Student: The target is a DUF4198 domain-containing protein from a Solirubrobacterales bacterium: MPATFVIRAGERLSPSSVSSPAFLAVQLTVVSADGRPHRGLLRAPKAYSLSVASGGRASVLVPGLRAGRYGLEIDGARRGTLIIGAAPGP

The starting binder is a nanobody: QVQLQESGGGLVQAGGSLRLSCAASGNIYRIYAMGWYRQAPGKEREFVAGITSDGDTDYADSVKGRFTISRDNAKNTVYLQMNSLKPEDTAVYYCAVVASLRGSPGRFSTYWGQGTQVTVSS

Predicted complex (target, then binder):
């Protein structure tokens, strides 16, 4: 299952959240569309890192996750969310 | 290069029980997650239950308390115990397995079973 985030000027992600099914493999892709290199980090039970070249893209495979909301950091700041299955209730 | 053998489906009266099995075989390096999805006629495929390699489980709200997922790691097999079955549980049940293959241990994919029919009569 693809999940793609594009880094825009001001390190804003488009989209800021992506949904994927639970317990299925996800290909997480981060694209540099601001002409700068970036480091991505998905905060799941295991952290998944990406090094994105200037104007490039990087992908990492994320094995099936239980339902939840998982933060995506760009250059150390929370910028996006990977939403897996039904989000946990309040 | 992963083969999934599903079994345990069939016809059952409402209130009854069934146990689904899914055995994964082939050139498997590692299994990361296993689970069950289902699809009723005219509906989208929906999540039923899942289990990670660490034993963490989740269930769809519609089956919580009635269905139990478990796995036998030695046999690469996932089970779905379905109790208190309702006509609304009627669907084709698909096993899903996230695994990597020998020779490509850093690359993994989702593999799907062919599906097994569960029919719950009232």
């Amino acid at each position: 299952m693809p999940a793609t985030f594009v880094i825009r000027a001001g390190e804003r992600l488009s989209p800021s959240s992506v949904s994927s099914p639970a317990f299925l493999a996800v290909q997480l892709t981060v694209v540099s569309a601001d002409g700068r290199p970036h480091r991505g980090l998905l905060r799941a039970p295991k952290a998944y890192s990406l090094s994105v070249a200037s104007g490039g893209r990087a992908s990492v495979l994320v094995p099936g996750l239980r339902a939840g909301r998982y933060g995506l950091e760009i250059d150390g700041a929370r910028r996006g969310t990977l939403i897996i299955g039904a989000a946990p209730g309040p | 290069q992963v083969q999934l053998q599903e079994s345990g489906g069939g016809l059952v009266q409402a209130g009854g029980s069934l146990r689904l099995s899914c055995a994964a075989s082939g050139n498997i390096y590692r299994i990361y997650a296993m689970g069950w999805y289902r699809q009723a006629p005219g509906k989208e495929r929906e999540f039923v239950a899942g289990i990670t390699s660490d034993g963490d489980t989740d269930y769809a709200d519609s089956v919580k308390g009635r269905f139990t997922i478990s796995r036998d790691n030695a046999k690469n097999t996932v089970y779905l115990q379905m109790n208190s079955l309702k006509p609304e549980d009627t669907a084709v049940y698909y096993c899903a397995v996230v695994a990597s293959l020998r020779g490509s241990p850093g690359r993994f994919s989702t593999y799907w079973g062919q599906g097994t029919q569960v029919t719950v009569s009232s």

Numbering each chain sequentially, where do they meet?

Tutor: Mainly at the target's A22–A25 loop and its L61–A67 stretch. Binder framework residues Y37, F47 and W112 cover the loop, and the CDRs reach both segments. All structures and outcomes here are computed, not measured.

Student: Edited residues are the binder's, and their contacts the target's. In CDR3, A96 grazes L24, and F108 rests on A25, L61, V62 and P63. True or false: A96G/F108Q strengthens predicted binding.

Tutor: False; it gets far weaker, with no reliable pose. Glutamine may suit that nonpolar patch poorly, or glycine may loosen CDR3.

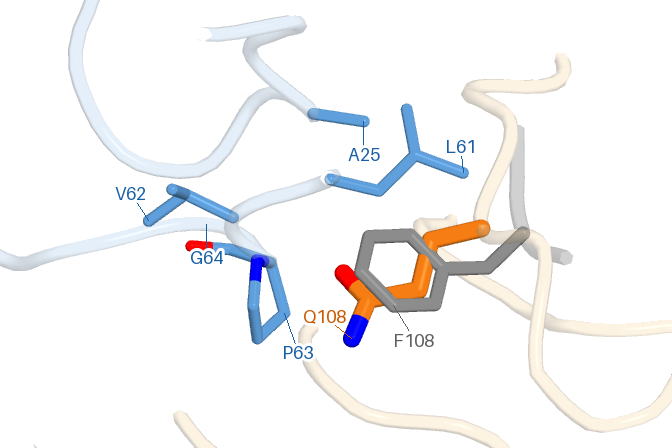
F108Q overlaid on the earlier pose near A25 and L61–G64, with old side chain gray, new orange and target residues blue. Throughout, dashed lines are the polar contacts of just the one model drawn; the discussion ignores those that don't recur across predictions.

Student: Y32 in CDR1 touches P63. D58 in CDR2 contacts F23, salt-bridges R66 and hydrogen-bonds to A67's backbone. Is Y32N/D58F/F108Q predicted to bind better or worse?

Tutor: Far worse, without a dependable pose. Aromatic cover for P63 and the charge pairing disappear together, and either could matter.

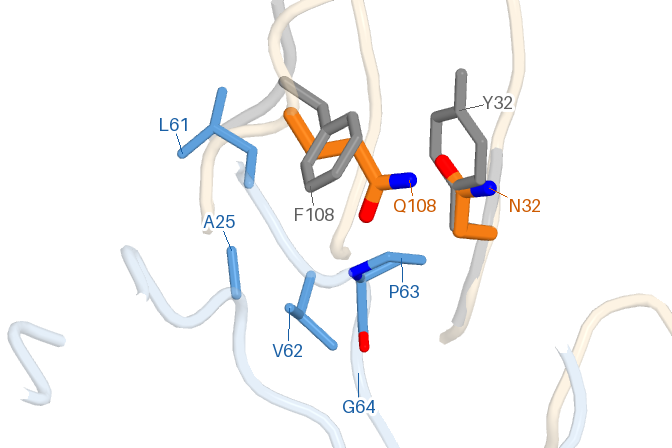
F108Q and Y32N overlaid on the earlier pose near A25 and L61–G64.

Student: I51 brushes F23, and R107 brushes L61. Estimate whether I51F/R107I improves, impairs or maintains binding.

Tutor: Likely maintains, so the start remains the running best. D58 loses its bond to A67, but both new residues stay marginal, which may explain the tolerance.

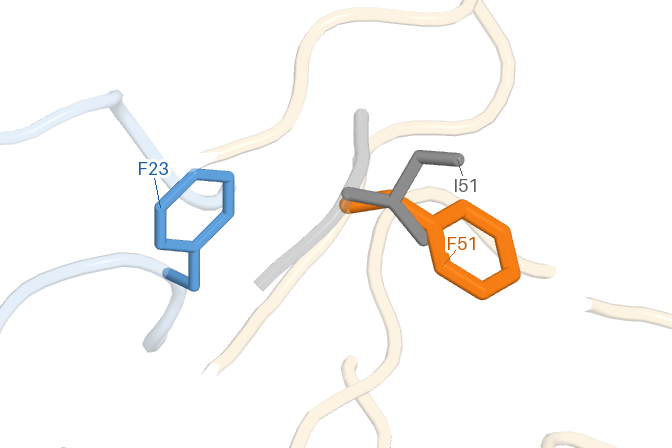
I51F beside target F23.

Student: T52 lies against F23, and V98 against L24, A25 and P63. True or false: T52I/V98Q strengthens modelled binding.

Tutor: False; it falls sharply, and no convincing complex forms. Valine's compact nonpolar shape may fit where glutamine cannot, though T52I could also be responsible.

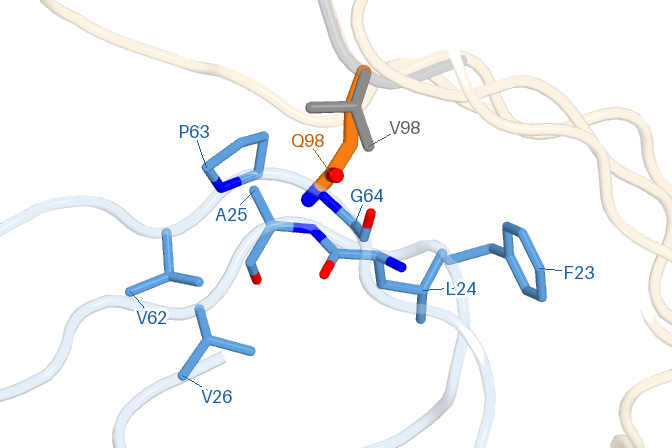
V98Q overlaid on the earlier pose near F23–V26 and V62–G64.

Student: Back to A96 by L24 and F108 on the P63 patch. Tell me whether A96T/F108G leaves predicted binding better or worse.

Tutor: Better; this becomes the running best. T96 now presses on L24, while G108 only skims L61. The ring is evidently dispensable here, and removing it may let CDR3 settle, but neither edit is isolated.

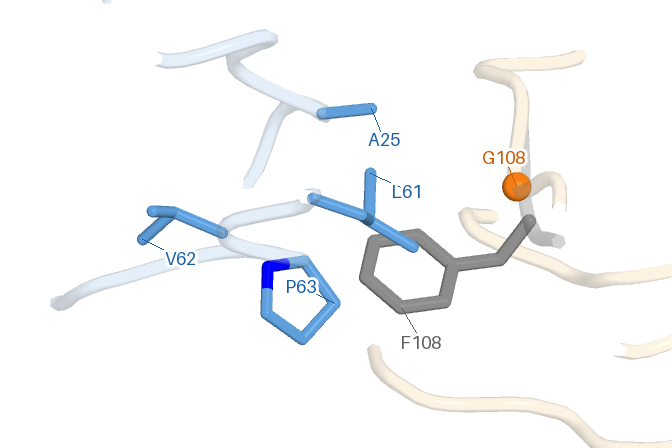
F108G near target A25 and L61–P63.

Student: G50 just reaches F23, while D58 contacts F23, R66 and A67. What is the estimate for G50S/D58Y?

Tutor: It likely impairs binding severely, leaving no trustworthy pose. Both edits add bulk beside F23, where room may be scarce.

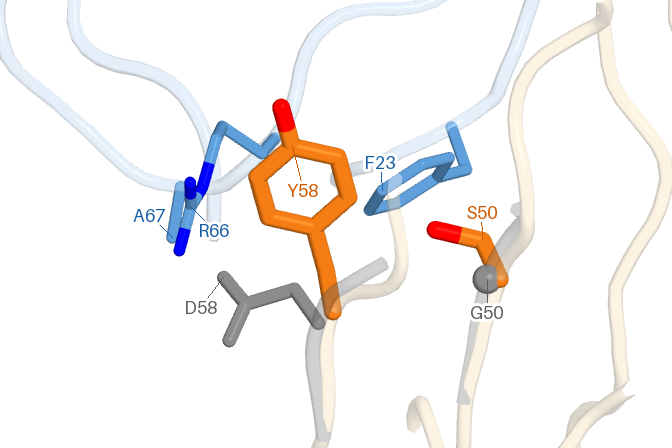
D58Y and G50S overlaid on the earlier pose near F23, R66 and A67.

Student: D58 has those same partners, and T96 sits on L24. True or false: D58Y/T96E strengthens predicted binding.

Tutor: False; it is far weaker, with no settled pose. Burying glutamate against leucine could be costly, as could the tyrosine.

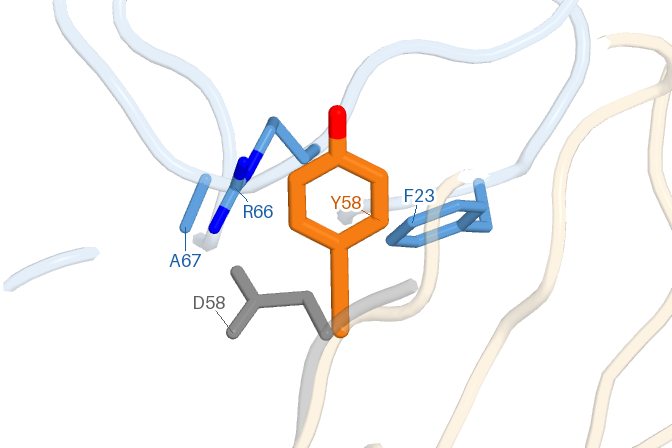
D58Y overlaid on the earlier pose near F23, R66 and A67.

Student: In CDR3, G106 has no steady contact and S109 grazes A25. Is G106S/S109D expected to bind better or worse?

Tutor: Better, and both edits carry forward. S106 still has no lasting partner and D109 still grazes A25, so contacts don't explain the gain.

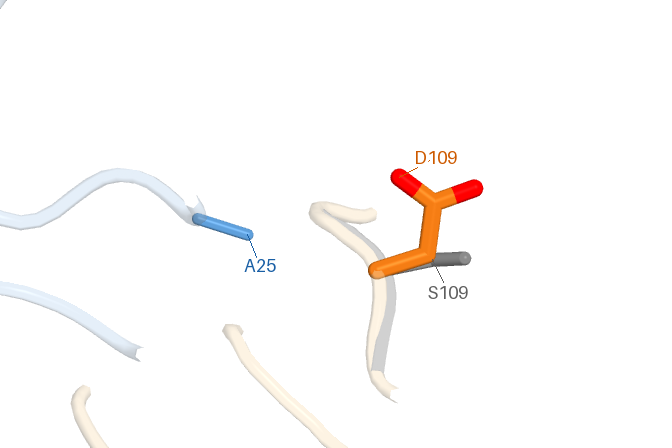
S109D beside target A25.

Student: G50 skims F23, and G108 skims L61. Estimate the effect of G50L/G108M on binding.

Tutor: Likely a large loss, with no credible pose. Leucine may crowd F23, and methionine may undo whatever glycine allows in CDR3.

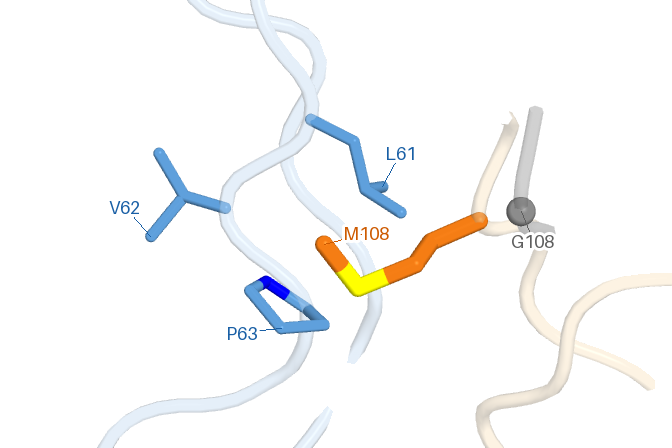
G108M overlaid on the earlier pose near L61–P63.

Student: A33, G50 and I51 all lightly touch F23, and A33 also P63. True or false: A33T/G50T/I51R strengthens computed binding.

Tutor: False; it drops steeply, and placement becomes uncertain. All three grow, so crowding around F23 is plausible.

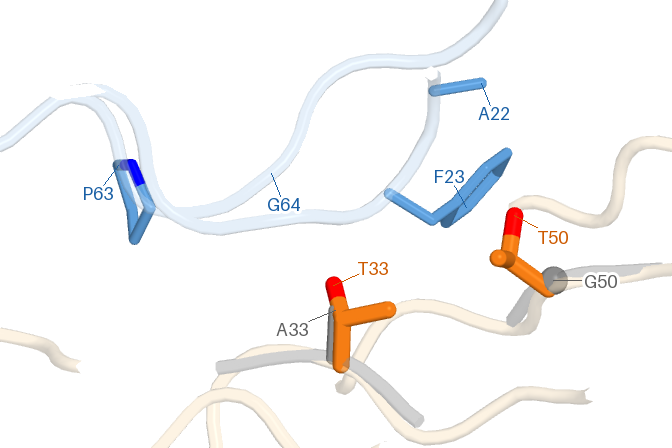
A33T and G50T overlaid on the earlier pose near A22, F23, P63 and G64.

Student: G50 and T52 border F23, and T96 meets L24. Does G50A/T52N/T96I leave predicted binding better or worse?

Tutor: Far worse, with no reliable pose. Every replacement of G50 accompanies a large loss, suggesting even a methyl is too much, though none comes alone.

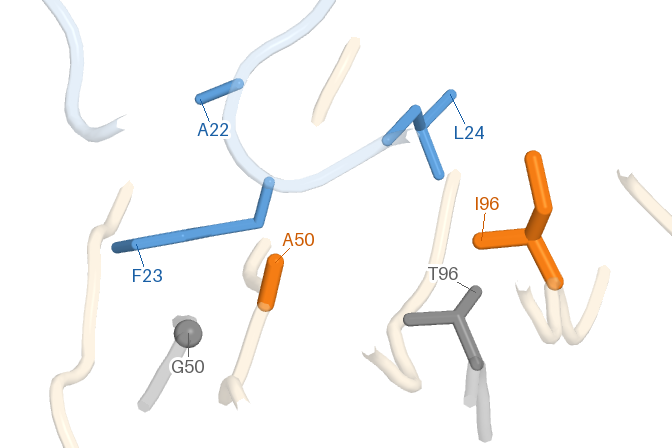
T96I and G50A near target A22–L24.

Student: I51 grazes F23, T57 grazes F23 and R66, and T96 rests on L24. Your estimate for I51L/T57Y/T96S?

Tutor: It likely improves binding, giving a new running best. Y57's backbone hydrogen-bonds to R66, L51 stays peripheral, and S96 only brushes F23 and L24. Binder Y37 and R45 gain target P88, and binder E44 gains target A87. A subtle reseating may broaden the interface.

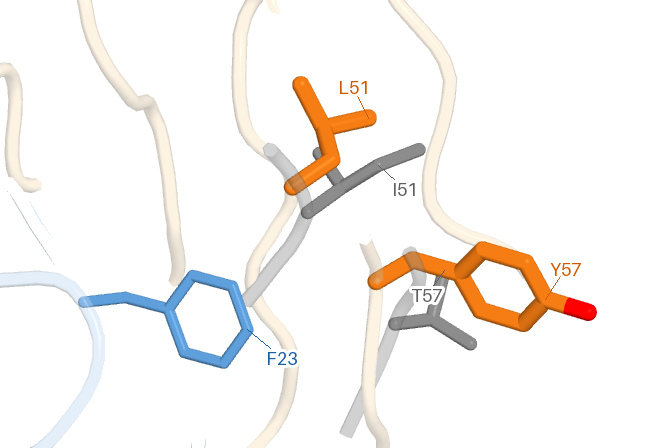
T57Y and I51L near target F23.

Student: D58 now rests on F23, and S106 has no steady partner. True or false: D58N/S106A strengthens predicted binding.

Tutor: False; it gets far weaker. N58 still meets F23, but the pose shifts, parting binder Y32, Y37 and E44 from target L61, P88 and A87 respectively. Aspartate's charge may help orient the binder, though S106A could contribute.

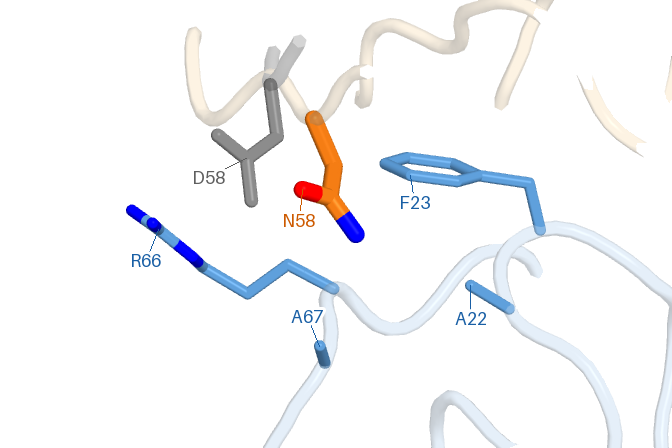
D58N near target A22, F23, R66 and A67.

Student: Y32 covers L61 and P63; V98 meets L24, A25 and P63; T110 touches L24 and hydrogen-bonds to A25's backbone. Is Y32R/V98W/T110N modelled as better or worse?

Tutor: Far worse, with no convincing pose. Tryptophan may overfill valine's space, while the other edits disturb nonpolar packing and possibly the hydrogen bond.

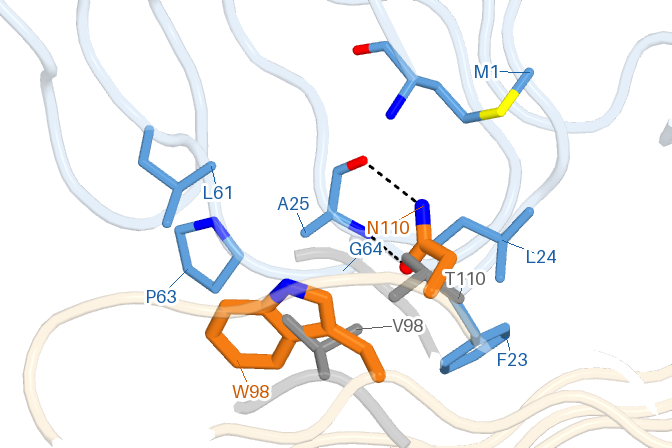
V98W and T110N near target F23–A25, L61, P63 and G64.

Student: Y57 bonds to R66 through its backbone, and D58 contacts F23. Estimate what Y57R/D58E does to binding.

Tutor: Likely impairs it. E58 keeps F23 and bonds to A67's backbone, but R57 hardly reaches R66. Binder D56 loses its salt bridge to R66, E44 loses A87, and T110 loses L24. The new arginine may repel the target's.

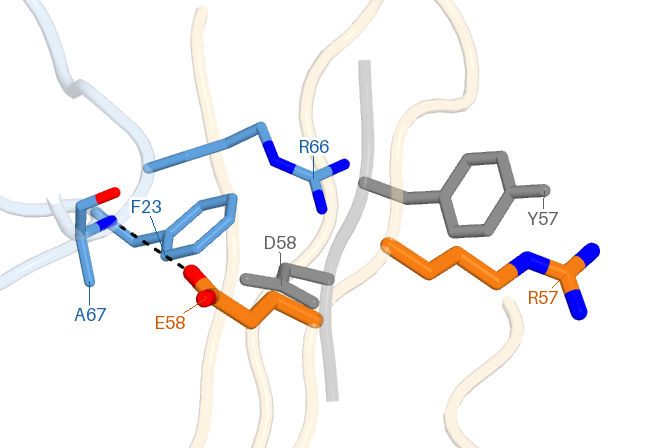
D58E and Y57R near target F23, R66 and A67.

Student: D56 pairs with R66, and S96 brushes F23 and L24. True or false: D56G/S96G strengthens predicted binding.

Tutor: False; it is far weaker, lacking a dependable pose. Removing the salt bridge is a plausible cause, but both variants with G96 fare badly.

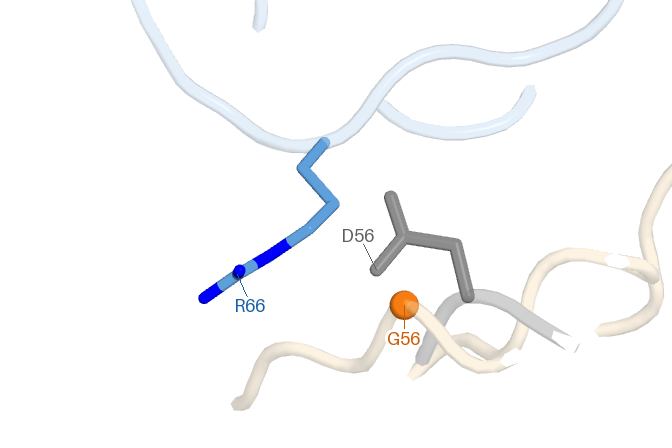
D56G beside target R66.

Student: Y32 lies on L61 and P63, D58 on F23, and G108 near L61. Is Y32R/D58Y/G108L expected to be better or worse?

Tutor: Far worse, with no settled pose. Arginine puts charge on a nonpolar patch, and the other edits add bulk; any could be responsible.

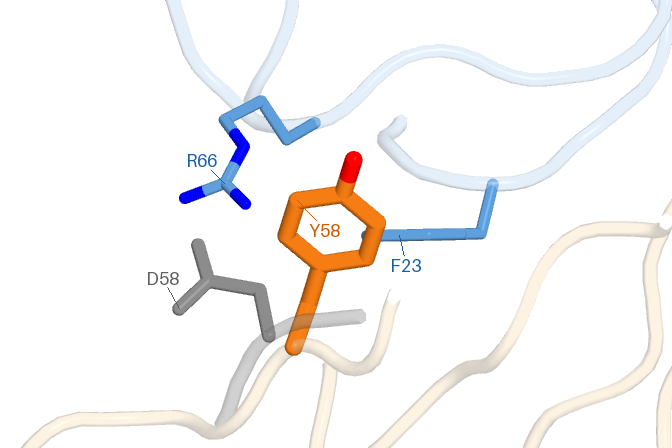
D58Y overlaid on the earlier pose near F23 and R66.

Student: L51 grazes F23, D58 rests on it, and V98 meets L24, A25 and P63. Estimate how L51F/D58W/V98M affects binding.

Tutor: It likely impairs it greatly, with no credible pose. F51 is tolerated in an earlier variant, so suspicion falls on the larger residues at 58 and 98.

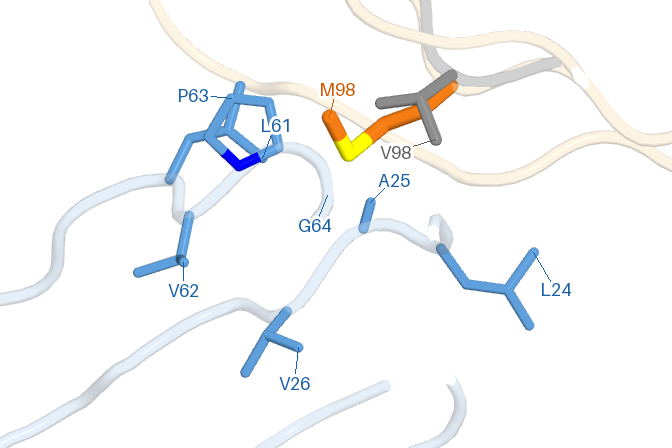
V98M overlaid on the earlier pose near L24–V26 and L61–G64.

Student: Which design is best overall, and what does this target want?

Tutor: The one carrying I51L/T57Y/A96S/G106S/F108G/S109D, predicted to bind far better than the start, with a confident interface: QVQLQESGGGLVQAGGSLRLSCAASGNIYRIYAMGWYRQAPGKEREFVAGLTSDGDYDYADSVKGRFTISRDNAKNTVYLQMNSLKPEDTAVYYCSVVASLRGSPSRGDTYWGQGTQVTVSS

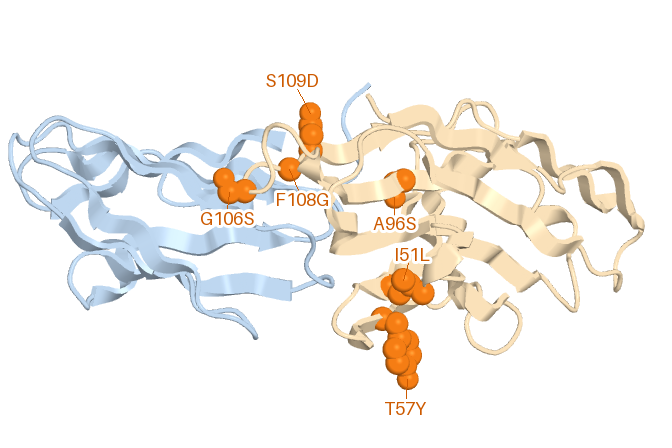
The final complex, with target pale blue, binder pale orange and changed side chains as orange spheres.

Tutor: The predictions favor close nonpolar cover of the target's A22–A25 loop by binder Y37, F47, T52, V98, T110 and W112, with Y37 and T110 hydrogen-bonding to its backbone. Binder Y32 supplies a ring for target L61 and P63, and the framework extends onto target A87 and P88. Around target F23 and R66, they favor short acidic side chains at binder 56 and 58, with Y57 between them.

Elsewhere on the binder they favor small residues: glycine at 50 and 108, and serine or threonine at 96. They disfavor aromatics at 58, longer side chains at 98, and new charges against the nonpolar patches. Since edits always come in groups, each single-position preference remains an inference.